# Editing a minibinder against a thioredoxin domain protein

The target is a thioredoxin domain protein from Bacteroidota.

Target sequence: MITEWKEAKELAEKENKQILIILTGSEWCAPCKKMDKKVIENPEFKKYAEENLIVFLIDLPGGGLVINSKVYQDYEKFKNKYESIALPSLILTENDGTKIRTLKGKMFRLENVMKQLEFE

Starting binder sequence: WNDPEITDEFVEDAKRDMRRLARAYRNEGSIAALNLFIAIDAGLNEMMDLPEDPFAILREVLQ

Modelled complex:
């Protein structure tokens, strides 16, 4: 997973892949932890992501309130740019960052996530 | 349909974080805390079929 946006875009273009932006708080956010266990850690998701995606991860530490950190500043910037309110959020983009869609519905249901990733 | 993965414990864990964030907003005026409160509420409501009422939680903390 990649935490620098310029690197994510460069690699996505080089490998002709889409970018999946993940807004999360994996150590504290209950909805985020459920998504991690049911989807992110699933081998089917991992295989699809490895083959088809560059994953750009924004994972807020400290219950989200380390507000002067780079990761918090990225969270605010990307949340606002893509108009994505929820934690967790999964945002699919072209290799240049053009929004394809924000995934909707139950982010702990693997089938729900995979169908939205695979509908180009 | 009720999802067996959405347990009372899961909901209470999410509400515990929401109360923590509401208290940070109440006590310190933290806009970041309010925004994260809204974000958790939205994420929880996408995982549940019924809308959660965030005003009930805010009212409880702000009183």
């Amino acid at each position: 997973m990649i935490t620098e946006w310029k690197e994510a875009k460069e690699l996505a273009e080089k490998e002709n892949k889409q970018i999946l932006i993940i807004l999360t708080g994996s150590e504290w956010c209950a909805p985020c932890k459920k998504m991690d266990k049911k989807v992110i850690e699933n081998p089917e998701f991992k295989k699809y992501a490895e083959e088809n995606l560059i994953v750009f991860l924004i994972d807020l530490p400290g219950g989200g309130l380390v507000i002067n950190s780079k990761v918090y500043q990225d969270y605010e910037k990307f949340k606002n740019k893509y108009e994505s309110i929820a934690l967790p959020s999964l945002i699919l983009t072209e290799n240049d960052g053009t929004k394809i869609r924000t995934l909707k519905g139950k982010m702990f249901r693997l089938e729900n996530v995979m169908k939205q990733l695979e509908f180009e | 349909w009720n999802d067996p993965e959405i347990t009372d414990e899961f909901v209470e864990d999410a509400k515990r974080d929401m109360r923590r964030l509401a208290r940070a907003y109440r006590n310190e005026g933290s806009i970041a805390a309010l925004n994260l409160f809204i974000a958790i509420d939205a994420g929880l409501n996408e995982m549940m079929d019924l809308p959660e009422d965030p005003f009930a939680i805010l009212r409880e903390v702000l009183q």

All structures and binding changes here are computed predictions, not measurements.

## The long helices of the binder

Trial 1. How does a binder carrying Asp13→Asn and Ala14→Tyr compare with the baseline, the best design so far?

Prediction: It binds more weakly, so the starting design remains the baseline. Both helix 1 positions only graze target Ala30, before and after. Despite its large ring, Tyr14 gains no packing and gives up alanine's light touch on target Pro31.

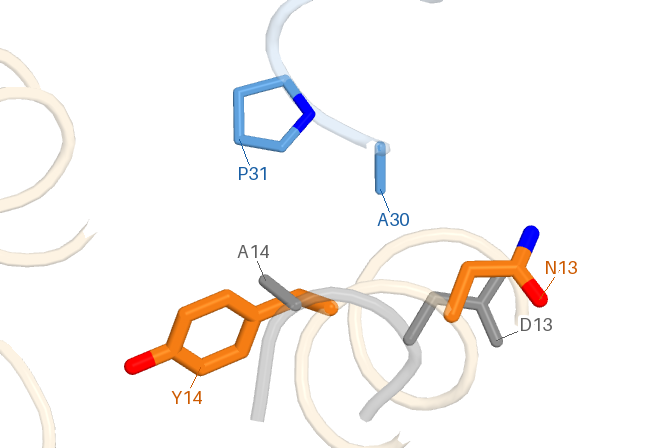
Asp13→Asn and Ala14→Tyr near target Ala30 and Pro31, with old side chains gray, new ones orange and target residues blue. Throughout, dashed lines are the polar contacts of just the one model drawn; a bond that most other predictions lack is treated as absent in the text.

Trial 2. Can Leu36→Phe and Ala39→Val be regarded as beneficial?

Prediction: No, they are highly detrimental, and no reliable bound arrangement emerges. In baseline helix 2, Leu36 rests against target Gly64, Leu65 and Tyr75, while Ala39 nestles against target Leu87, their backbones hydrogen-bonded. Extra bulk at either site may hold those backbones apart.

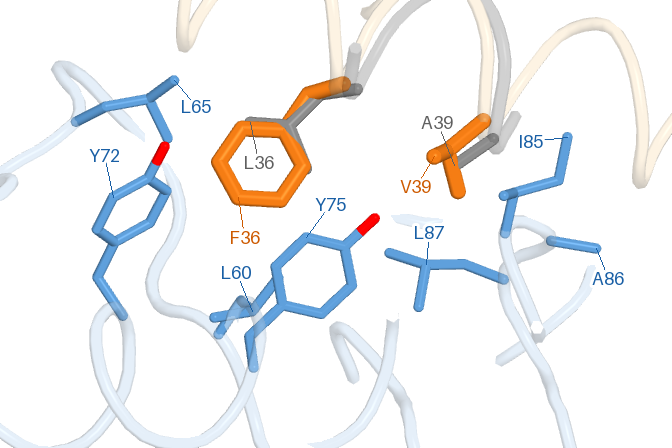
Leu36→Phe and Ala39→Val among target Leu65, Tyr75 and Leu87.

Trial 3. Do Ala39→Phe, Glu46→Val and Asp49→Ser strengthen the binder's hold?

Prediction: No, binding gets much weaker, and the binder's placement is uncertain. Phenylalanine may not fit beside target Leu87, and serine cannot keep Asp49's salt bridge to target Lys106. Glu46 only skims the target's Lys104–Lys106 loop in the baseline.

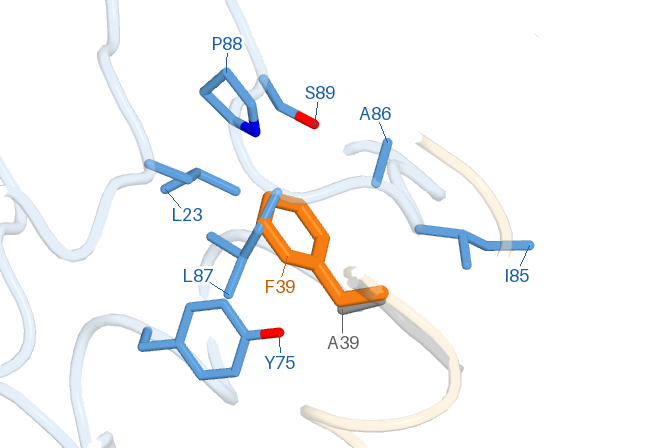
Ala39→Phe, overlaid on the baseline's pose, near target Tyr75, Ala86 and Leu87.

Trial 4. Would Asn35→Phe and Leu44→Phe be a step backward?

Prediction: Yes, binding worsens. Neither helix 2 ring finds a place to pack. Asn35 brushes target Glu76 and Lys79, and Phe35 merely brushes Tyr72 and Glu76; Phe44 loses leucine's faint contact with target Pro31.

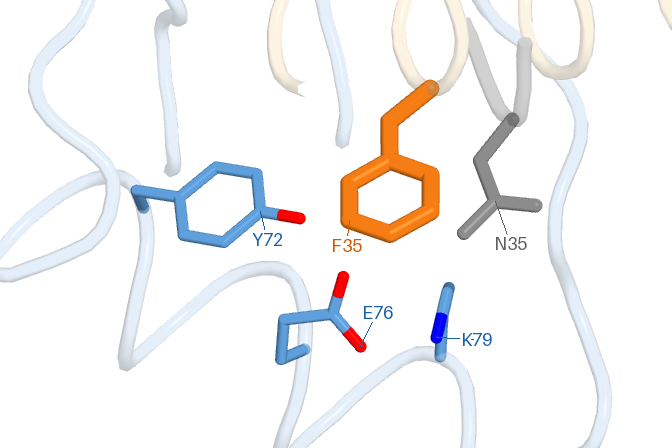
Asn35→Phe beside target Tyr72, Glu76 and Lys79.

## The N-terminal loop and its neighbours

Trial 5. Do Asp3→Asn and Ala42→Leu weaken the interaction?

Prediction: Yes, they weaken it. Neutral Asn3 loses aspartate's salt bridge to target Arg109, and nearby binder Glu5 loses its bridges to target Lys34 and Lys38. Leu42, in helix 2, extends alanine's contact with target Ala86 to Ile85, apparently too little to compensate.

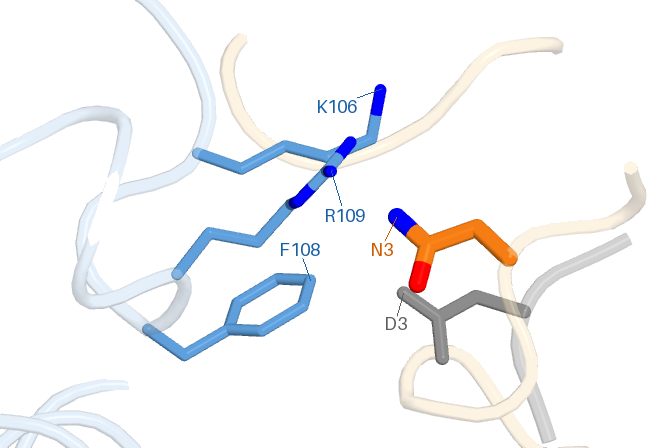
Asp3→Asn near target Lys106, Phe108 and Arg109.

Trial 6. How does the variant with Ile6→Met, Ala14→Val and Leu21→Phe compare with the baseline?

Prediction: It binds less tightly. Met6 keeps isoleucine's contact with target Phe108 but not Lys34. Val14 settles against target Pro31, while Phe21, also in helix 1, trades target Leu65 for Trp28. Binder Arg20 shifts its hydrogen bond from target Gly63 to Gly62. No single edit can be blamed.

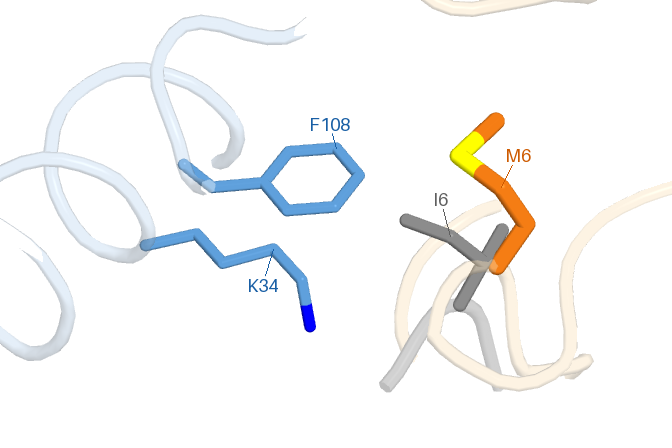
Ile6→Met beside target Lys34 and Phe108.

## The central face, around target Trp28, Pro31 and Leu87

Trial 7. Are Ala14→Glu, Ala39→Gly and Glu46→Lys beneficial?

Prediction: No, they are very harmful, leaving no dependable model of the complex. Glycine removes the methyl group resting on target Leu87 and tends to loosen helices. The other edits add a charge near target Pro31 and reverse one near Lys104 and Lys106, so the causes cannot be separated.

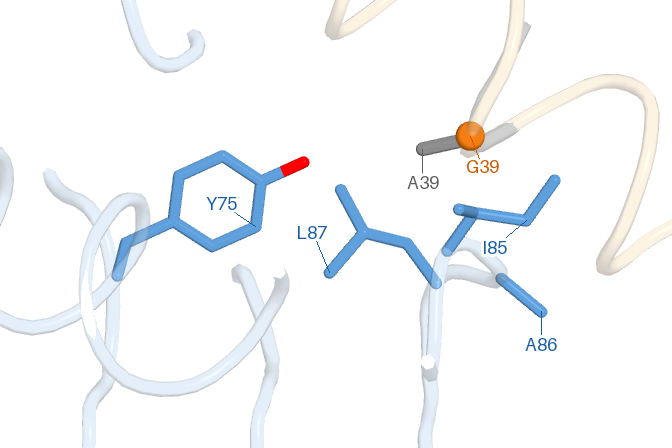
Ala39→Gly near target Tyr75, Ile85, Ala86 and Leu87.

Trial 8. Do Arg20→Met, Ala32→Leu and Ala39→Ile strengthen the hold on the target?

Prediction: No, binding falls sharply, and the binder finds no convincing position. Methionine cannot replace Arg20's hydrogen bond to the backbone of target Gly63. The larger Leu32 and Ile39 may crowd the places where alanines meet target Tyr72 and Leu87.

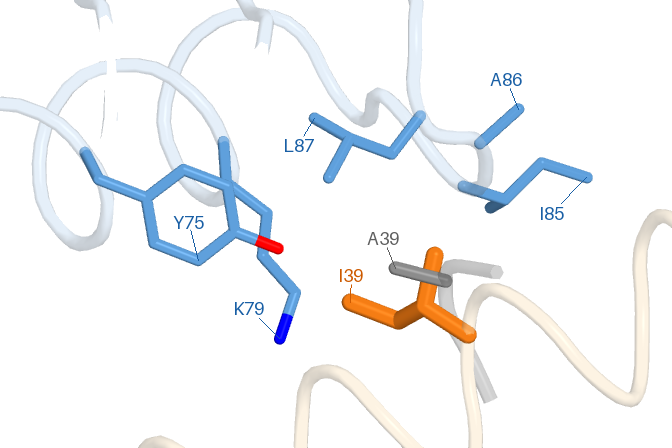
Ala39→Ile near target Tyr75, Lys79 and Leu87.

Trial 9. Would Ile31→Glu, Ile40→Thr and Asp41→Tyr set the binder back?

Prediction: No, it is more like standing still, and the baseline is kept. Ile40 lies against target Trp28, Cys29 and Leu87, whereas the smaller Thr40 hardly reaches Trp28 and Leu87. Positions 31 and 41 make no lasting contact in either form. New hydrogen bonds from binder Asn35 to target Tyr72 and Glu76 may offset the lost packing.

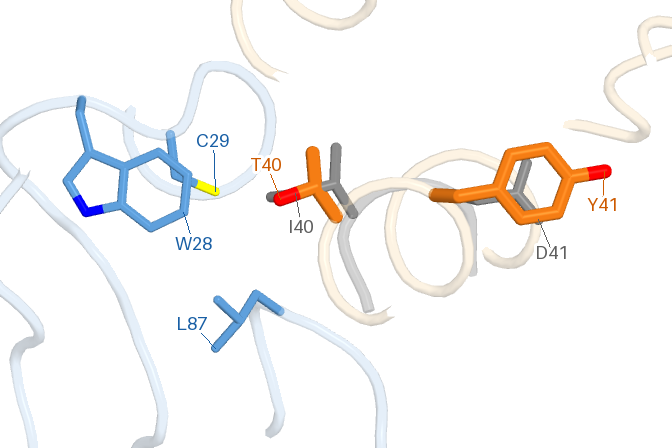
Ile40→Thr and Asp41→Tyr, with target Trp28, Cys29 and Leu87.

Trial 10. Do Asp3→Ile, Glu5→Ala and Ala39→Ser weaken the interaction?

Prediction: Yes, severely, and no trustworthy binding mode remains. The first two edits remove the acids that pair with target Arg109, Lys34 and Lys38. Serine is small, but its hydroxyl may be unwelcome against nonpolar target Leu87.

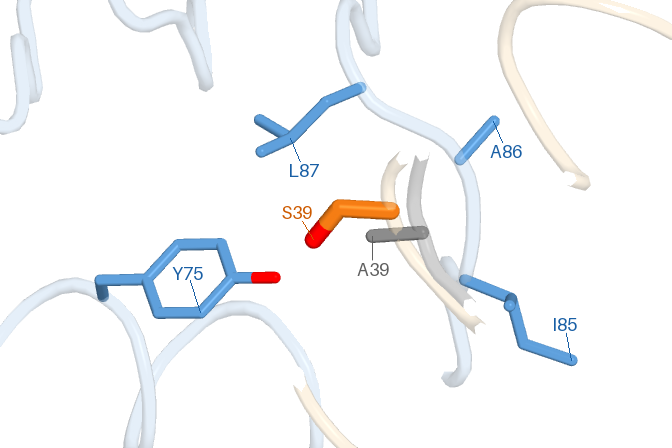
Ala39→Ser, overlaid on the baseline's pose, near target Tyr75, Ala86 and Leu87.

Trial 11. How does the variant with Glu5→Asp, Phe10→Asn and Leu36→Met bind relative to the baseline?

Prediction: It binds far more weakly. The shorter Asp5 pairs with target Arg109 instead of Lys34 and Lys38. Asn10 hydrogen-bonds to target Lys34 but abandons the ring's packing on Ala30 and Pro31. Met36 reaches farther than leucine, to target Trp28, Leu60 and Tyr72, so a wider spread of contacts at one site does not ensure a better design.

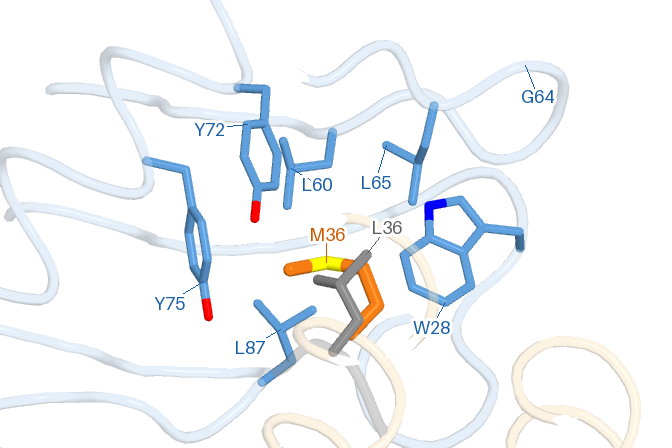
Leu36→Met among target Trp28, Leu60, Leu65, Tyr72 and Tyr75.

Trial 12. Can Ala14→Thr, Gly43→Ser and Glu46→Gln be considered beneficial?

Prediction: Yes, they are beneficial, and all three enter the baseline. Each replaces a glancing contact with a definite one. Thr14 and Ser43 both rest on target Pro31, Ser43 hydrogen-bonds to the backbone of target Leu87, and Gln46 makes a hydrogen bond involving backbone with target Lys106. Modest polar side chains plausibly satisfy backbone groups without crowding, though the credit is shared.

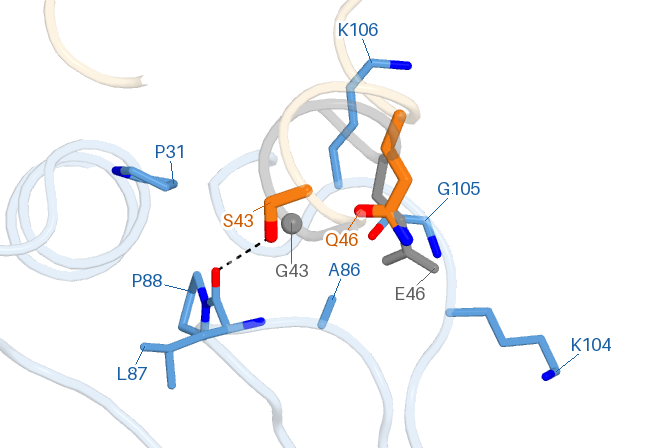
Gly43→Ser and Glu46→Gln near target Pro31, Leu87 and Lys106.

Trial 13. Do Asp13→Trp, Ala32→Leu and Leu36→Ile strengthen binding?

Prediction: No, it gets much weaker. Trp13, like aspartate, only grazes target Ala30. Leu32 keeps target Tyr72 but exchanges Ile67 for Tyr75 and Glu76. Ile36 adds target Tyr72 to the Trp28, Leu60 and Tyr75 that leucine now touches. These contacts hardly explain so large a drop; the new shapes may strain helix 2.

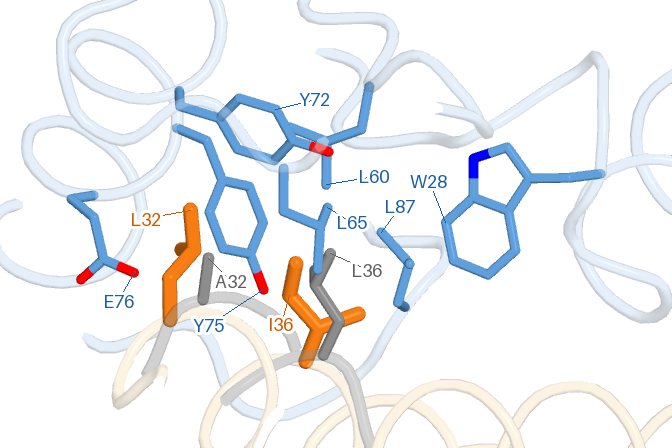
Ala32→Leu and Leu36→Ile near target Trp28, Tyr72, Tyr75 and Glu76.

## The margins of the interface and beyond

Trial 14. Would Phe37→Leu, Asn45→Leu and Leu50→Asp be a step backward?

Prediction: No, they are a step forward, and this variant becomes the baseline. None of these positions, two in helix 2 and one in the following loop, steadily touches the target before or after. Binder Asp3 gains a salt bridge to target Lys106, but the edits presumably act indirectly, perhaps through the binder's fold.

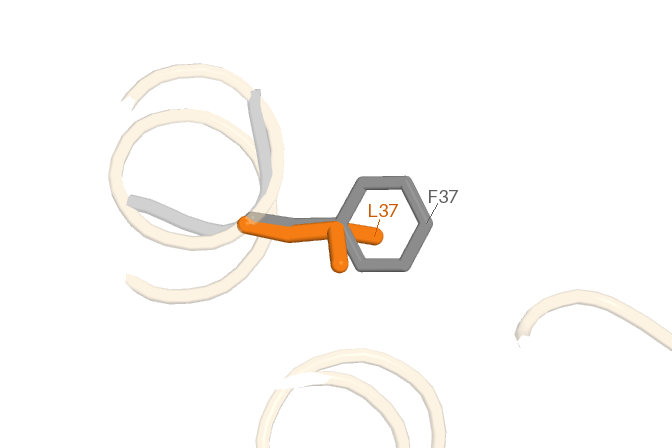
Phe37→Leu, with no target residue close enough to draw.

Trial 15. Do Asp8→Glu, Ile31→Val and Pro54→Ala weaken the interaction?

Prediction: No, it is essentially unaffected, and the edits are not kept. Valine preserves the nonpolar contact that Ile31 now makes with target Ile67. Position 8 in helix 1 and position 54 in helix 3 stay clear of the target.

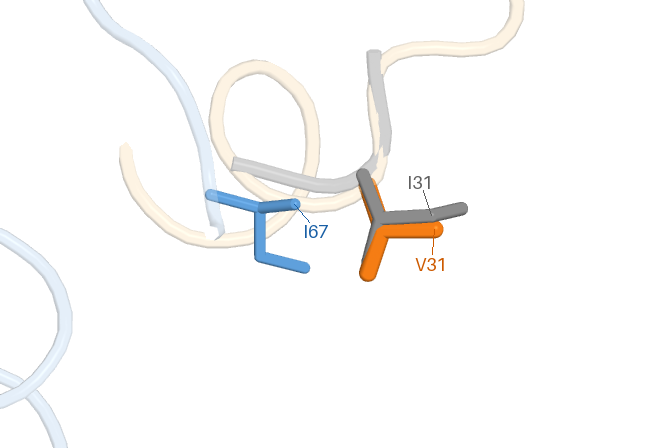
Ile31→Val against target Ile67.

Trial 16. How does the variant with Glu12→Arg and Met48→Phe compare with the baseline?

Prediction: It binds much more weakly. Neither site, in helix 1 and the loop after helix 2, holds a target contact in either form. Binder Met47 loses target Lys106 and binder Asp3 loses target Phe108, but the size of the drop is unexplained.

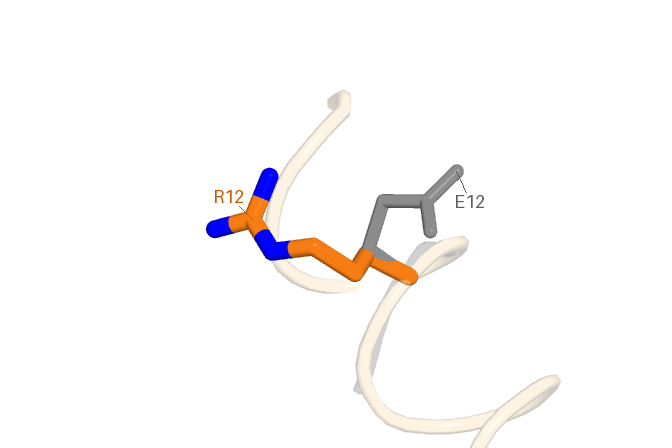
Glu12→Arg, with no target residue in drawing range.

Trial 17. Are Met48→Phe and Ala56→Glu beneficial?

Prediction: No, they are detrimental. Neither position 48 nor position 56, in helix 3, engages the target before or after. Binder Met47 again loses target Lys106, as does the Asp3 salt bridge. Phe48 may disturb its loop, although it is never tested alone.

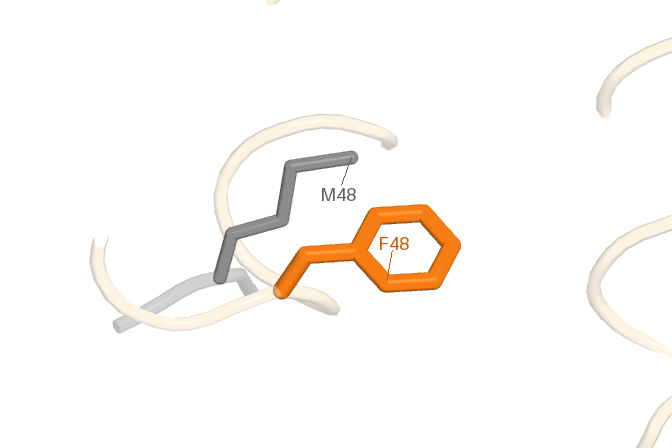
Met48→Phe, with no target residue near enough to show.

Trial 18. Do Asp41→Phe and Pro54→Ala strengthen the binder's hold?

Prediction: Yes, they strengthen it, and both are kept. Neither site has a steady target contact, old or new, yet binder Arg20 regains its hydrogen bond to target Gly63 and binder Leu21 returns from target Trp28 to Leu65. The edits may adjust how the helices sit together. Pro54→Ala also appears in neutral trial 15, so Phe41 may matter more, but neither is isolated.

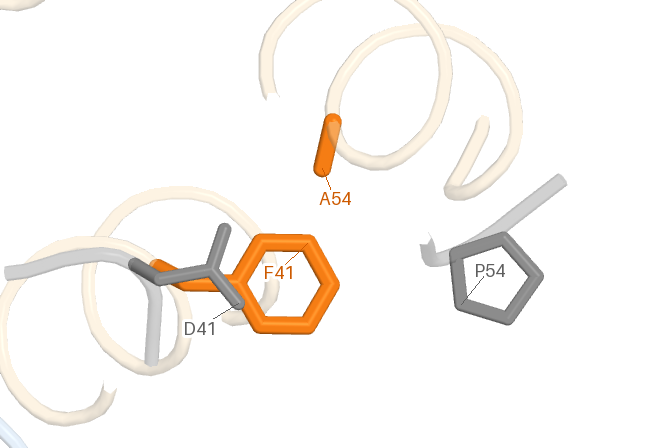
Asp41→Phe and Pro54→Ala, with no target residue close enough to draw.

## What this target wants from a binder

The best design combines the edits of trials 12, 14 and 18. It is predicted to bind far better than the start, with a confidently modelled interface.

Final binder sequence: WNDPEITDEFVEDTKRDMRRLARAYRNEGSIAALNLLIAIFASLLQMMDDPEDAFAILREVLQ

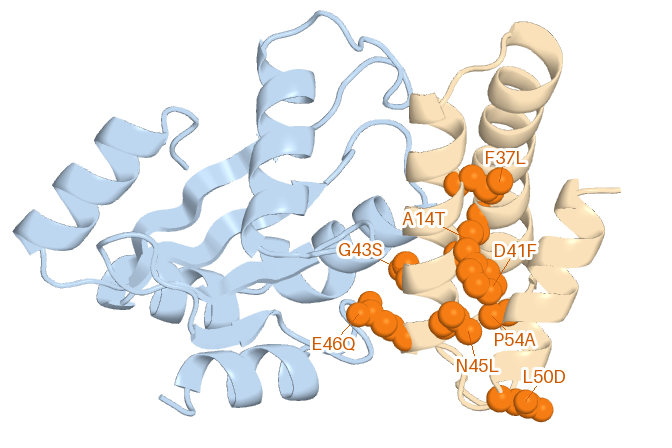
The final complex, target pale blue and binder pale orange, with side chains that differ from the start as orange spheres.

At the centre, the predictions favor alanine at binder position 39, lying against target Leu87 with their backbones hydrogen-bonded. Every variant replacing it, whether with a larger, smaller or more polar residue, fares far worse, though always alongside other edits. Nearby, serine at 43 supplies another hydrogen bond to that backbone, and threonine at 14 rests on target Pro31.

Around this centre, they favor fitted nonpolar side chains: binder Phe10 on target Ala30 and Pro31, Met47 on Pro31 and Phe108, Leu21 on Leu65, Ala32 on Tyr72, and Leu36 on Tyr75. At the edges, they favor acids at binder positions 3, 5 and 49, facing target Lys34, Lys38, Lys106 and Arg109, with binder Arg20 reaching the backbone of target Gly63.

The predictions argue against removing those acids, adding bulk at 32 or 39, reshaping Leu36, and placing phenylalanine at 48. They also favor exploring positions off the interface, where edits can shift modelled binding in either direction.